Researcher: The target is a fimbria/pilus periplasmic chaperone from Providencia stuartii: MKKIFATILSSFLLIVSTNVHASFQLETMTVILDAGEGRKVFNVKNTGNSPILLSTKVEELDGSTKLAGDIMISPPIVRIEPQQSQQINFILKKGVDISDEVILKASFQGIGASKENVTKMPIRQDVAMLVSPANMKVSQTPWDTLSVSQKIIS

The starting nanobody, numbered sequentially along its chain: QVQLQESGGGLVQAGGSLRLSCAASGTISGILKMGWYRQAPGKERELVAGIFVLGSINYADSVKGRFTISRDNAKNTVYLQMNSLKPEDTAVYYCAVLRIVSIGGIETENYWGQGTQVTVSS

Predicted structure:
Amino acid sequence: MKKIFATILSSFLLIVSTNVHASFQLETMTVILDAGEGRKVFNVKNTGNSPILLSTKVEELDGSTKLAGDIMISPPIVRIEPQQSQQINFILKKGVDISDEVILKASFQGIGASKENVTKMPIRQDVAMLVSPANMKVSQTPWDTLSVSQKIIS
Amino acid sequence: QVQLQESGGGLVQAGGSLRLSCAASGTISGILKMGWYRQAPGKERELVAGIFVLGSINYADSVKGRFTISRDNAKNTVYLQMNSLKPEDTAVYYCAVLRIVSIGGIETENYWGQGTQVTVSS
């Protein structure tokens, strides 16, 4: 009994460190922005026990179609309290006209926002952003759900 | 790691019809667009028709009204119905897939089929 308990305690001690993980949940695995509406409200929830700073960016994914510079993000950086949600607005600039679907990358990066004496481990989640043309006929049978990638930035 | 199997090419007289098929297999999650390109001898490869993940469709001007792209999501297959064929449609037709891959983030890759010959005689 004592030897088994000491082994378990030793293994637990090797795992225990004071890490703060930026844990957050995206509303969906794909951001869909209709050019006719020009705005998408997107929810992000802090699922962790500590506050986070969330940074949001839109980047080119298909190098031949440049639209990322016409997408405004409000707010681009926001503090989210534990277990709370914040709305991120993606706004297409007026007068931008597209004829085909445009594929972009939306990147959400969270980092711990408090506690001086803990290791902060930022987490990035990237999702596809699809910008559909105004008045497009939407297919009744879309393809598979797009995946989310997650990376700890050190 | 998408494999593309094309079929349906061949020889046909002007005014005739062909139907091309392209079945996608392997890692098929994250497909953003499937479509058909063609390359005639001595010419650059050109888009013929594409269908995007949300269902929008784009055609080259030279085939509008004659060609129809469609898909069967259960089979991960796209079709190109080619009607009123002209000698100018003679080319190798390639199926292409644009897919998201997750390597350190979201990136895209293009996958190409081996091509199928379409020959339209006058």

Modeller: All structures and effects here are computed, and none has experimental confirmation.

Researcher: What would you expect from changing the binder's phenylalanine 52 to lysine?

Modeller: Expect stronger binding, probably. This CDR2 phenylalanine packs against the target's Asp100 and Glu101. Lysine keeps that packing, reaches Ile103, forms a salt bridge with Asp100 and hydrogen-bonds to Glu101's backbone. A positive charge seems to suit this acidic loop. The variant becomes the reference.

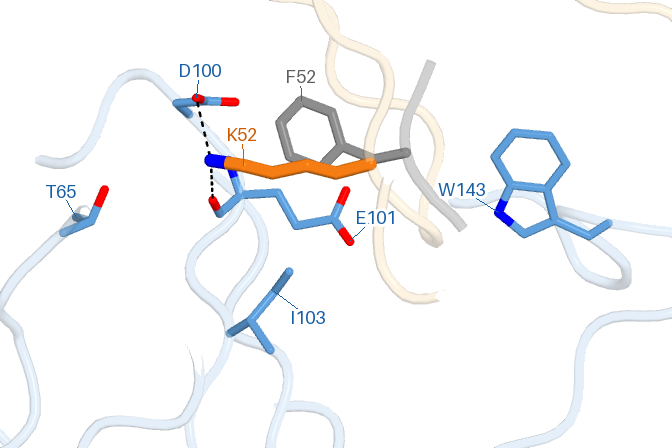
Phenylalanine 52 to lysine near target Asp100, Glu101 and Ile103, with the old side chain gray, the new orange and target residues blue. Only one of the repeated predictions is pictured each time, with dashes for its possible hydrogen bonds; a bond that most other predictions lack is treated as absent in the text.

Researcher: Is the binder better or worse with glycine 30 to aspartate, leucine 54 to glutamate, glycine 55 to alanine and leucine 98 to proline?

Modeller: Predicted binding is far worse, with no reliable pose. In the reference, CDR2's Leu54 rests against target Ile32, Glu101, Leu130 and Val138. Glutamate may suit that largely hydrophobic patch poorly, but no substitution is isolated.

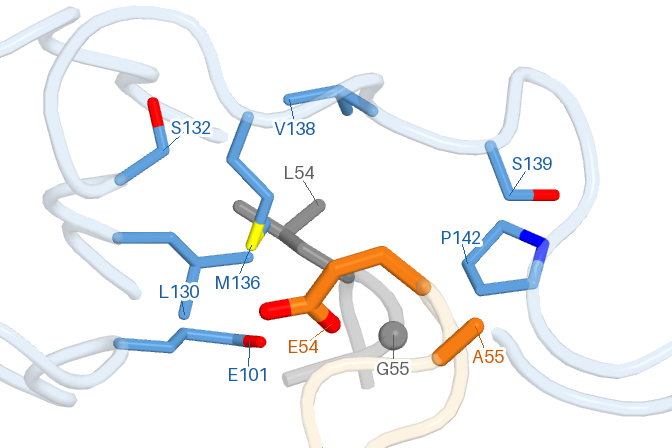
Leucine 54 to glutamate and glycine 55 to alanine, overlaid on the reference pose near target Glu101, Leu130 and Val138.

Researcher: Is glycine 55 to tyrosine favourable?

Modeller: No, it is predicted to be strongly unfavourable, and the binder's placement becomes uncertain. Gly55's backbone hydrogen-bonds to target Glu101. A bulky ring may crowd this CDR2 turn or distort its backbone.

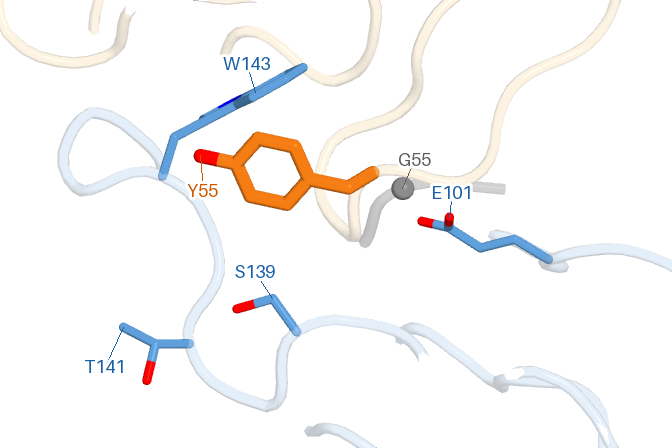
Glycine 55 to tyrosine near target Glu101, Ser139 and Trp143.

Researcher: How would you categorise valine 53 to tyrosine?

Modeller: Affinity-reducing, by prediction. Tyrosine retains valine's contacts with target Leu130 and Leu146 but trades Trp143 for Pro142. Both it and neighbouring Gly55 lose their backbone hydrogen bonds to Glu101, suggesting that in this setting the ring unsettles CDR2.

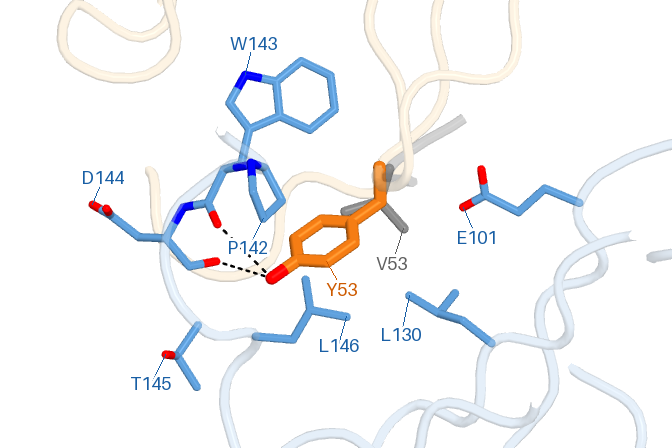
Valine 53 to tyrosine near target Leu130, Pro142, Trp143 and Leu146.

Researcher: What do leucine 54 to isoleucine, leucine 98 to serine, glycine 104 to alanine and glycine 105 to threonine do to the interaction?

Modeller: They are predicted to loosen it greatly, leaving no dependable pose. Isoleucine branches closer to the backbone and might fit Leu54's patch badly. However, CDR3 changes too, where Leu98 touches target Asp62 and Gly104 bonds to Arg124, so the cause is unresolved.

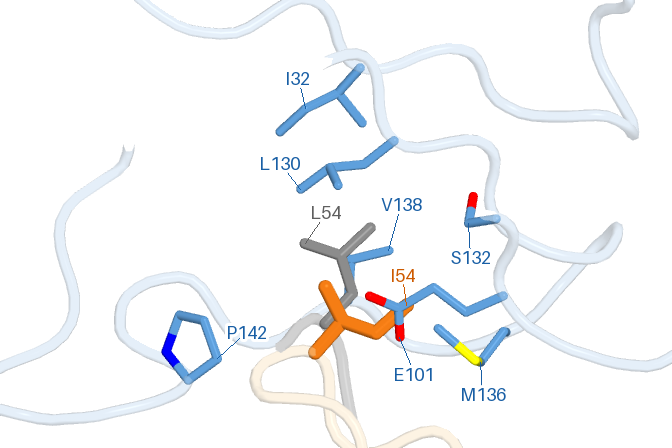
Leucine 54 to isoleucine, overlaid on the reference pose near target Ile32, Leu130 and Val138.

Researcher: What would you expect from isoleucine 31 to glycine?

Modeller: Expect much weaker binding, likely, with no trustworthy placement. Ile31 only grazes target Trp143, so contacts hardly explain it. Glycine may make CDR1 too flexible.

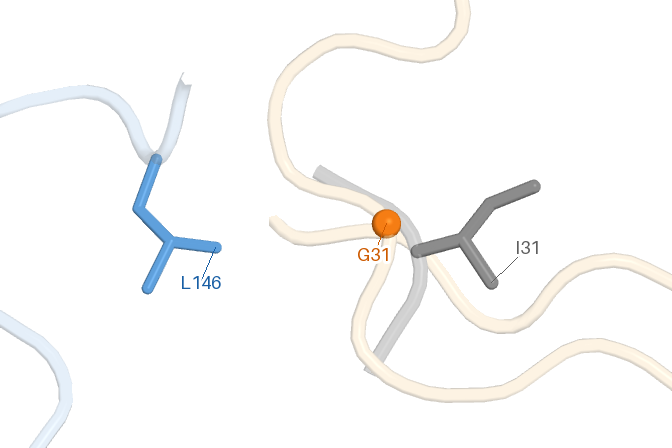
Isoleucine 31 to glycine, with target Leu146.

Researcher: Would I be better off ordering lysine 33 to glutamate, lysine 52 to asparagine, glutamate 107 to aspartate and threonine 108 to arginine together?

Modeller: No, modelled binding drops sharply and the pose is unresolved. The reference's Lys33 and Lys52 form salt bridges with target Asp62 and Asp100, while Thr108 bonds to Leu61's backbone. Losing those charge pairs is a plausible cause, though untested separately.

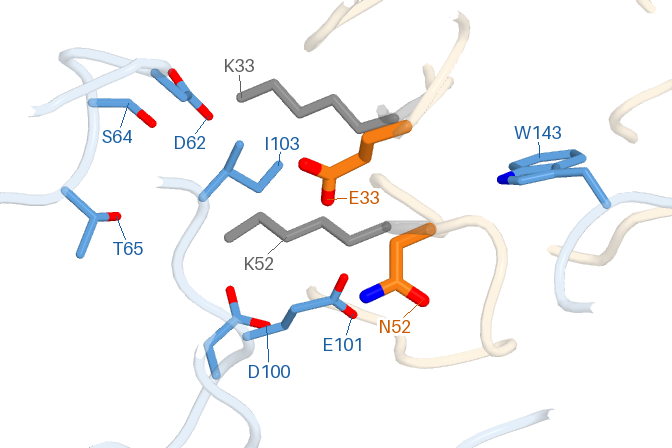
Lysine 52 to asparagine and lysine 33 to glutamate, overlaid on the reference pose near target Asp62, Asp100 and Glu101.

Researcher: Is glycine 30 to valine a favourable change?

Modeller: No, the prediction is very unfavourable, without a credible pose. Gly30 merely brushes target Leu146 and Ser147. Perhaps CDR1 needs a backbone shape that glycine adopts more easily.

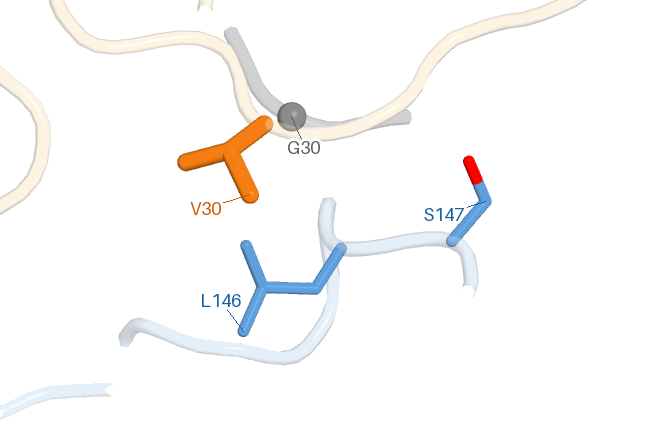
Glycine 30 to valine near target Leu146 and Ser147.

Researcher: Categorise glycine 30 to arginine, leucine 32 to glycine, methionine 34 to leucine and isoleucine 100 to valine.

Modeller: Strongly affinity-reducing in the model, which cannot place the binder confidently. Leu32, Met34 and Ile100 normally lie against target Ile103, Trp143 and Val148, respectively. Disturbing that hydrophobic packing could matter, as could replacing Gly30 again.

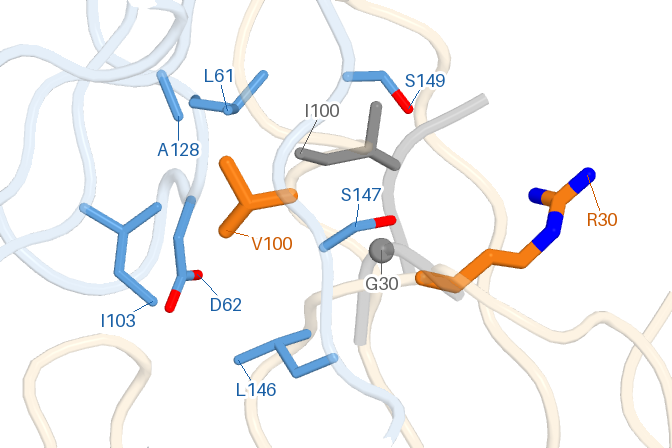
Isoleucine 100 to valine and glycine 30 to arginine, overlaid on the reference pose near target Ile103, Ala128 and Leu146.

Researcher: What does glycine 104 to serine do?

Modeller: It loosens the predicted interaction. Glycine's backbone hydrogen-bonds to target Arg124, whereas serine finds no lasting partner. The binder shifts, losing its contacts with Asp62 and the bond from its Ile106 to target Lys105. Serine apparently disturbs CDR3 without adding anything in return.

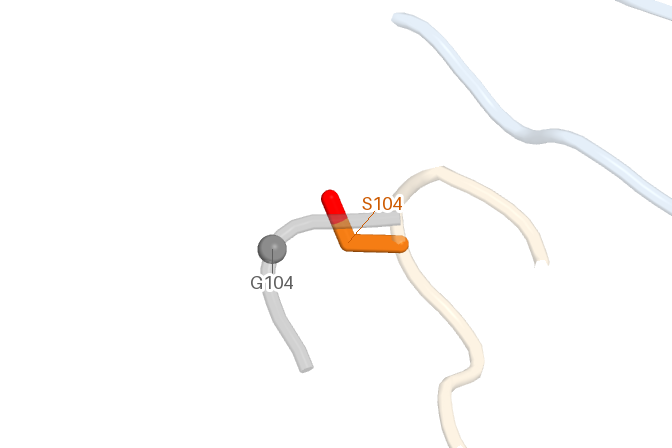
Glycine 104 to serine, with the old binder overlaid on the new pose and no target residue close enough to draw.

Researcher: What would you expect from isoleucine 51 to lysine, leucine 54 to alanine, leucine 98 to aspartate and glutamate 107 to proline?

Modeller: Expect far weaker binding, with the pose in doubt. Alanine removes most of Leu54's packing surface, and aspartate puts a negative charge where Leu98 meets target Asp62. Either might hurt, as might the other substitutions.

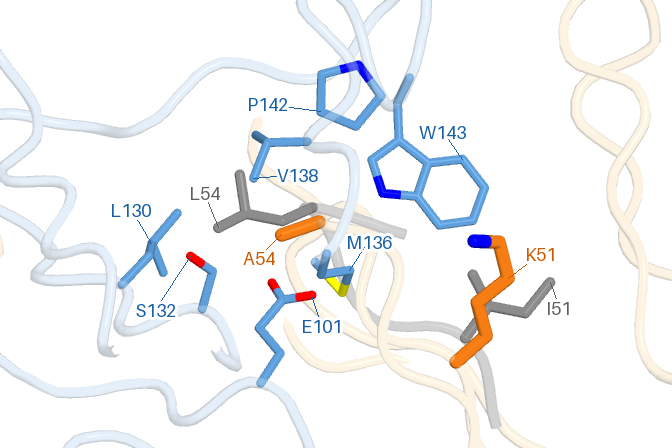
Leucine 54 to alanine and isoleucine 51 to lysine, overlaid on the reference pose near target Leu130, Val138 and Trp143.

Researcher: Better or worse with leucine 32 to tyrosine, valine 53 to tyrosine, glycine 104 to arginine and glycine 105 to arginine?

Modeller: Better; predicted binding improves, making this the reference. In CDR1, Tyr32 keeps leucine's contact with target Ile103, adds Leu130 and hydrogen-bonds to Glu101's backbone. Tyr53 now retains its backbone bond to Glu101 and gains a bond to Asp144's backbone. Tyrosine's ring and hydroxyl plausibly suit this mixed surface.

Arg104 trades glycine's bond to target Arg124 for one to Lys105, and packs against Arg124, Asp126, Ser149 and Lys151 despite nearby like charges. Arg105 has no stable contact. The pose shifts and the Asp62 contacts disappear. Since Tyr53 alone scores worse, context evidently matters, and no single substitution earns the credit.

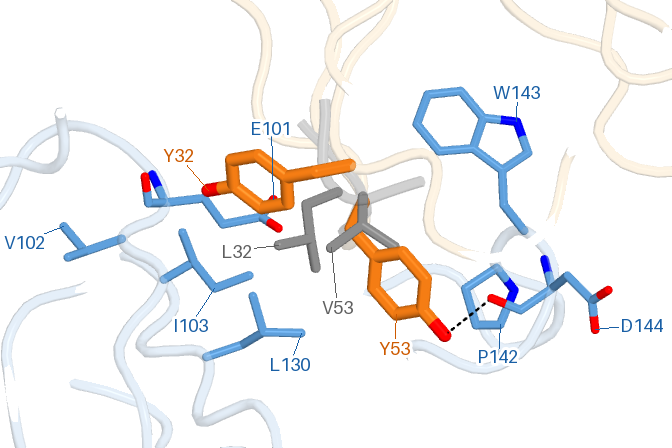
Valine 53 to tyrosine and leucine 32 to tyrosine near target Glu101, Ile103, Leu130 and Asp144.

Researcher: Are isoleucine 31 to tryptophan, isoleucine 51 to proline, lysine 52 to phenylalanine and serine 102 to glycine favourable together?

Modeller: No, they are computed to be highly unfavourable, and no convincing pose emerges. Ile31 and Ile51 both pack against target Trp143 in the reference. Altering them may disrupt that fit, while phenylalanine gives up Lys52's salt bridge with Asp100.

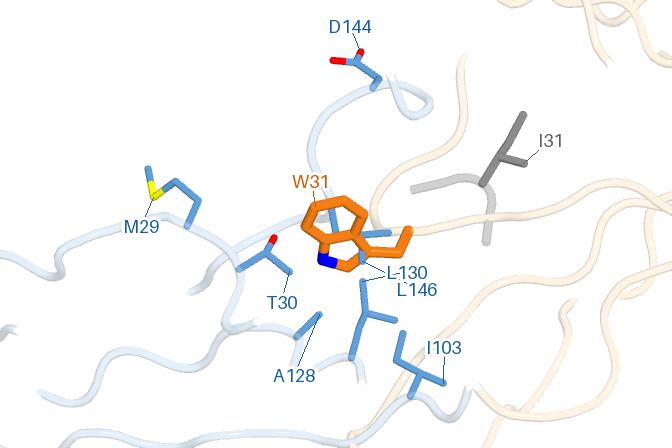
Isoleucine 31 to tryptophan, overlaid on the reference pose near target Ile103, Leu130 and Leu146.

Researcher: How would you classify isoleucine 28 to leucine, serine 29 to glycine, isoleucine 31 to arginine and leucine 54 to glutamate?

Modeller: Markedly affinity-reducing, by prediction, with uncertain placement. Ile28 and Ser29 only skim target Asp144. Putting charges where Ile31 meets Trp143 and Leu54 meets Leu130 seems the likelier problem, though the effects cannot be separated.

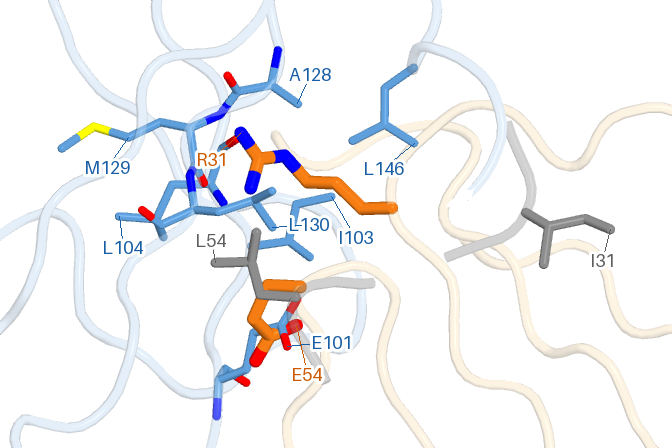
Leucine 54 to glutamate and isoleucine 31 to arginine, overlaid on the reference pose near target Glu101, Ile103 and Leu130.

Researcher: What do tyrosine 32 to leucine, tyrosine 53 to valine, isoleucine 103 to phenylalanine and arginine 104 to alanine do?

Modeller: They greatly loosen the modelled interaction, and the pose moves. The tyrosines' hydrogen bonds vanish. In CDR3, Ile103 packs against target Lys105, Asp126, Val127 and Ala128, but phenylalanine touches only Ser149. Ala104 scarcely reaches the target, and Arg105 takes over the bond to Lys105. The losses probably add up.

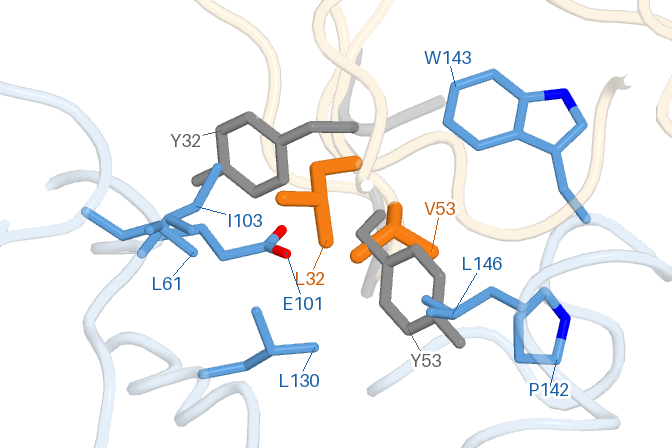
Tyrosine 53 to valine and tyrosine 32 to leucine near target Glu101, Ile103, Leu130 and Trp143.

Researcher: Which design is best overall?

Modeller: The one from round twelve, carrying Tyr32, Lys52, Tyr53, Arg104 and Arg105. Its predicted binding is far better than the start's, with moderate confidence in the interface: QVQLQESGGGLVQAGGSLRLSCAASGTISGIYKMGWYRQAPGKERELVAGIKYLGSINYADSVKGRFTISRDNAKNTVYLQMNSLKPEDTAVYYCAVLRIVSIRRIETENYWGQGTQVTVSS

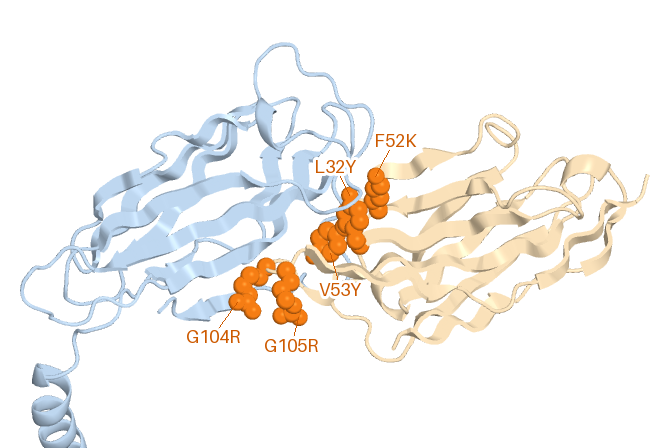
The final complex, with the target pale blue, the binder pale orange and side chains that differ from the start as orange spheres.

Researcher: What does this target want from a binder?

Modeller: The predictions favour lysine at binder position 52, facing the target's acidic Asp100 and Glu101, with Ser56 and Asn58 supplying hydrogen bonds. They favour hydrophobic packing from Leu54 near target Leu130, and from Ile31, Met34 and Ile51 around Trp143. In CDR3, the binder's Ile103 covers the target strand around Val127. Tyrosines at 32 and 53 and arginines at 104 and 105 are supported only as a set.

They disfavour valine at 30, glycine at 31, tyrosine at 55, and either Tyr53 or Ser104 introduced alone. Every variant replacing Leu54 also fares badly, though always alongside other substitutions. Even residues that hardly touch the target deserve care, since they may hold the loops in shape.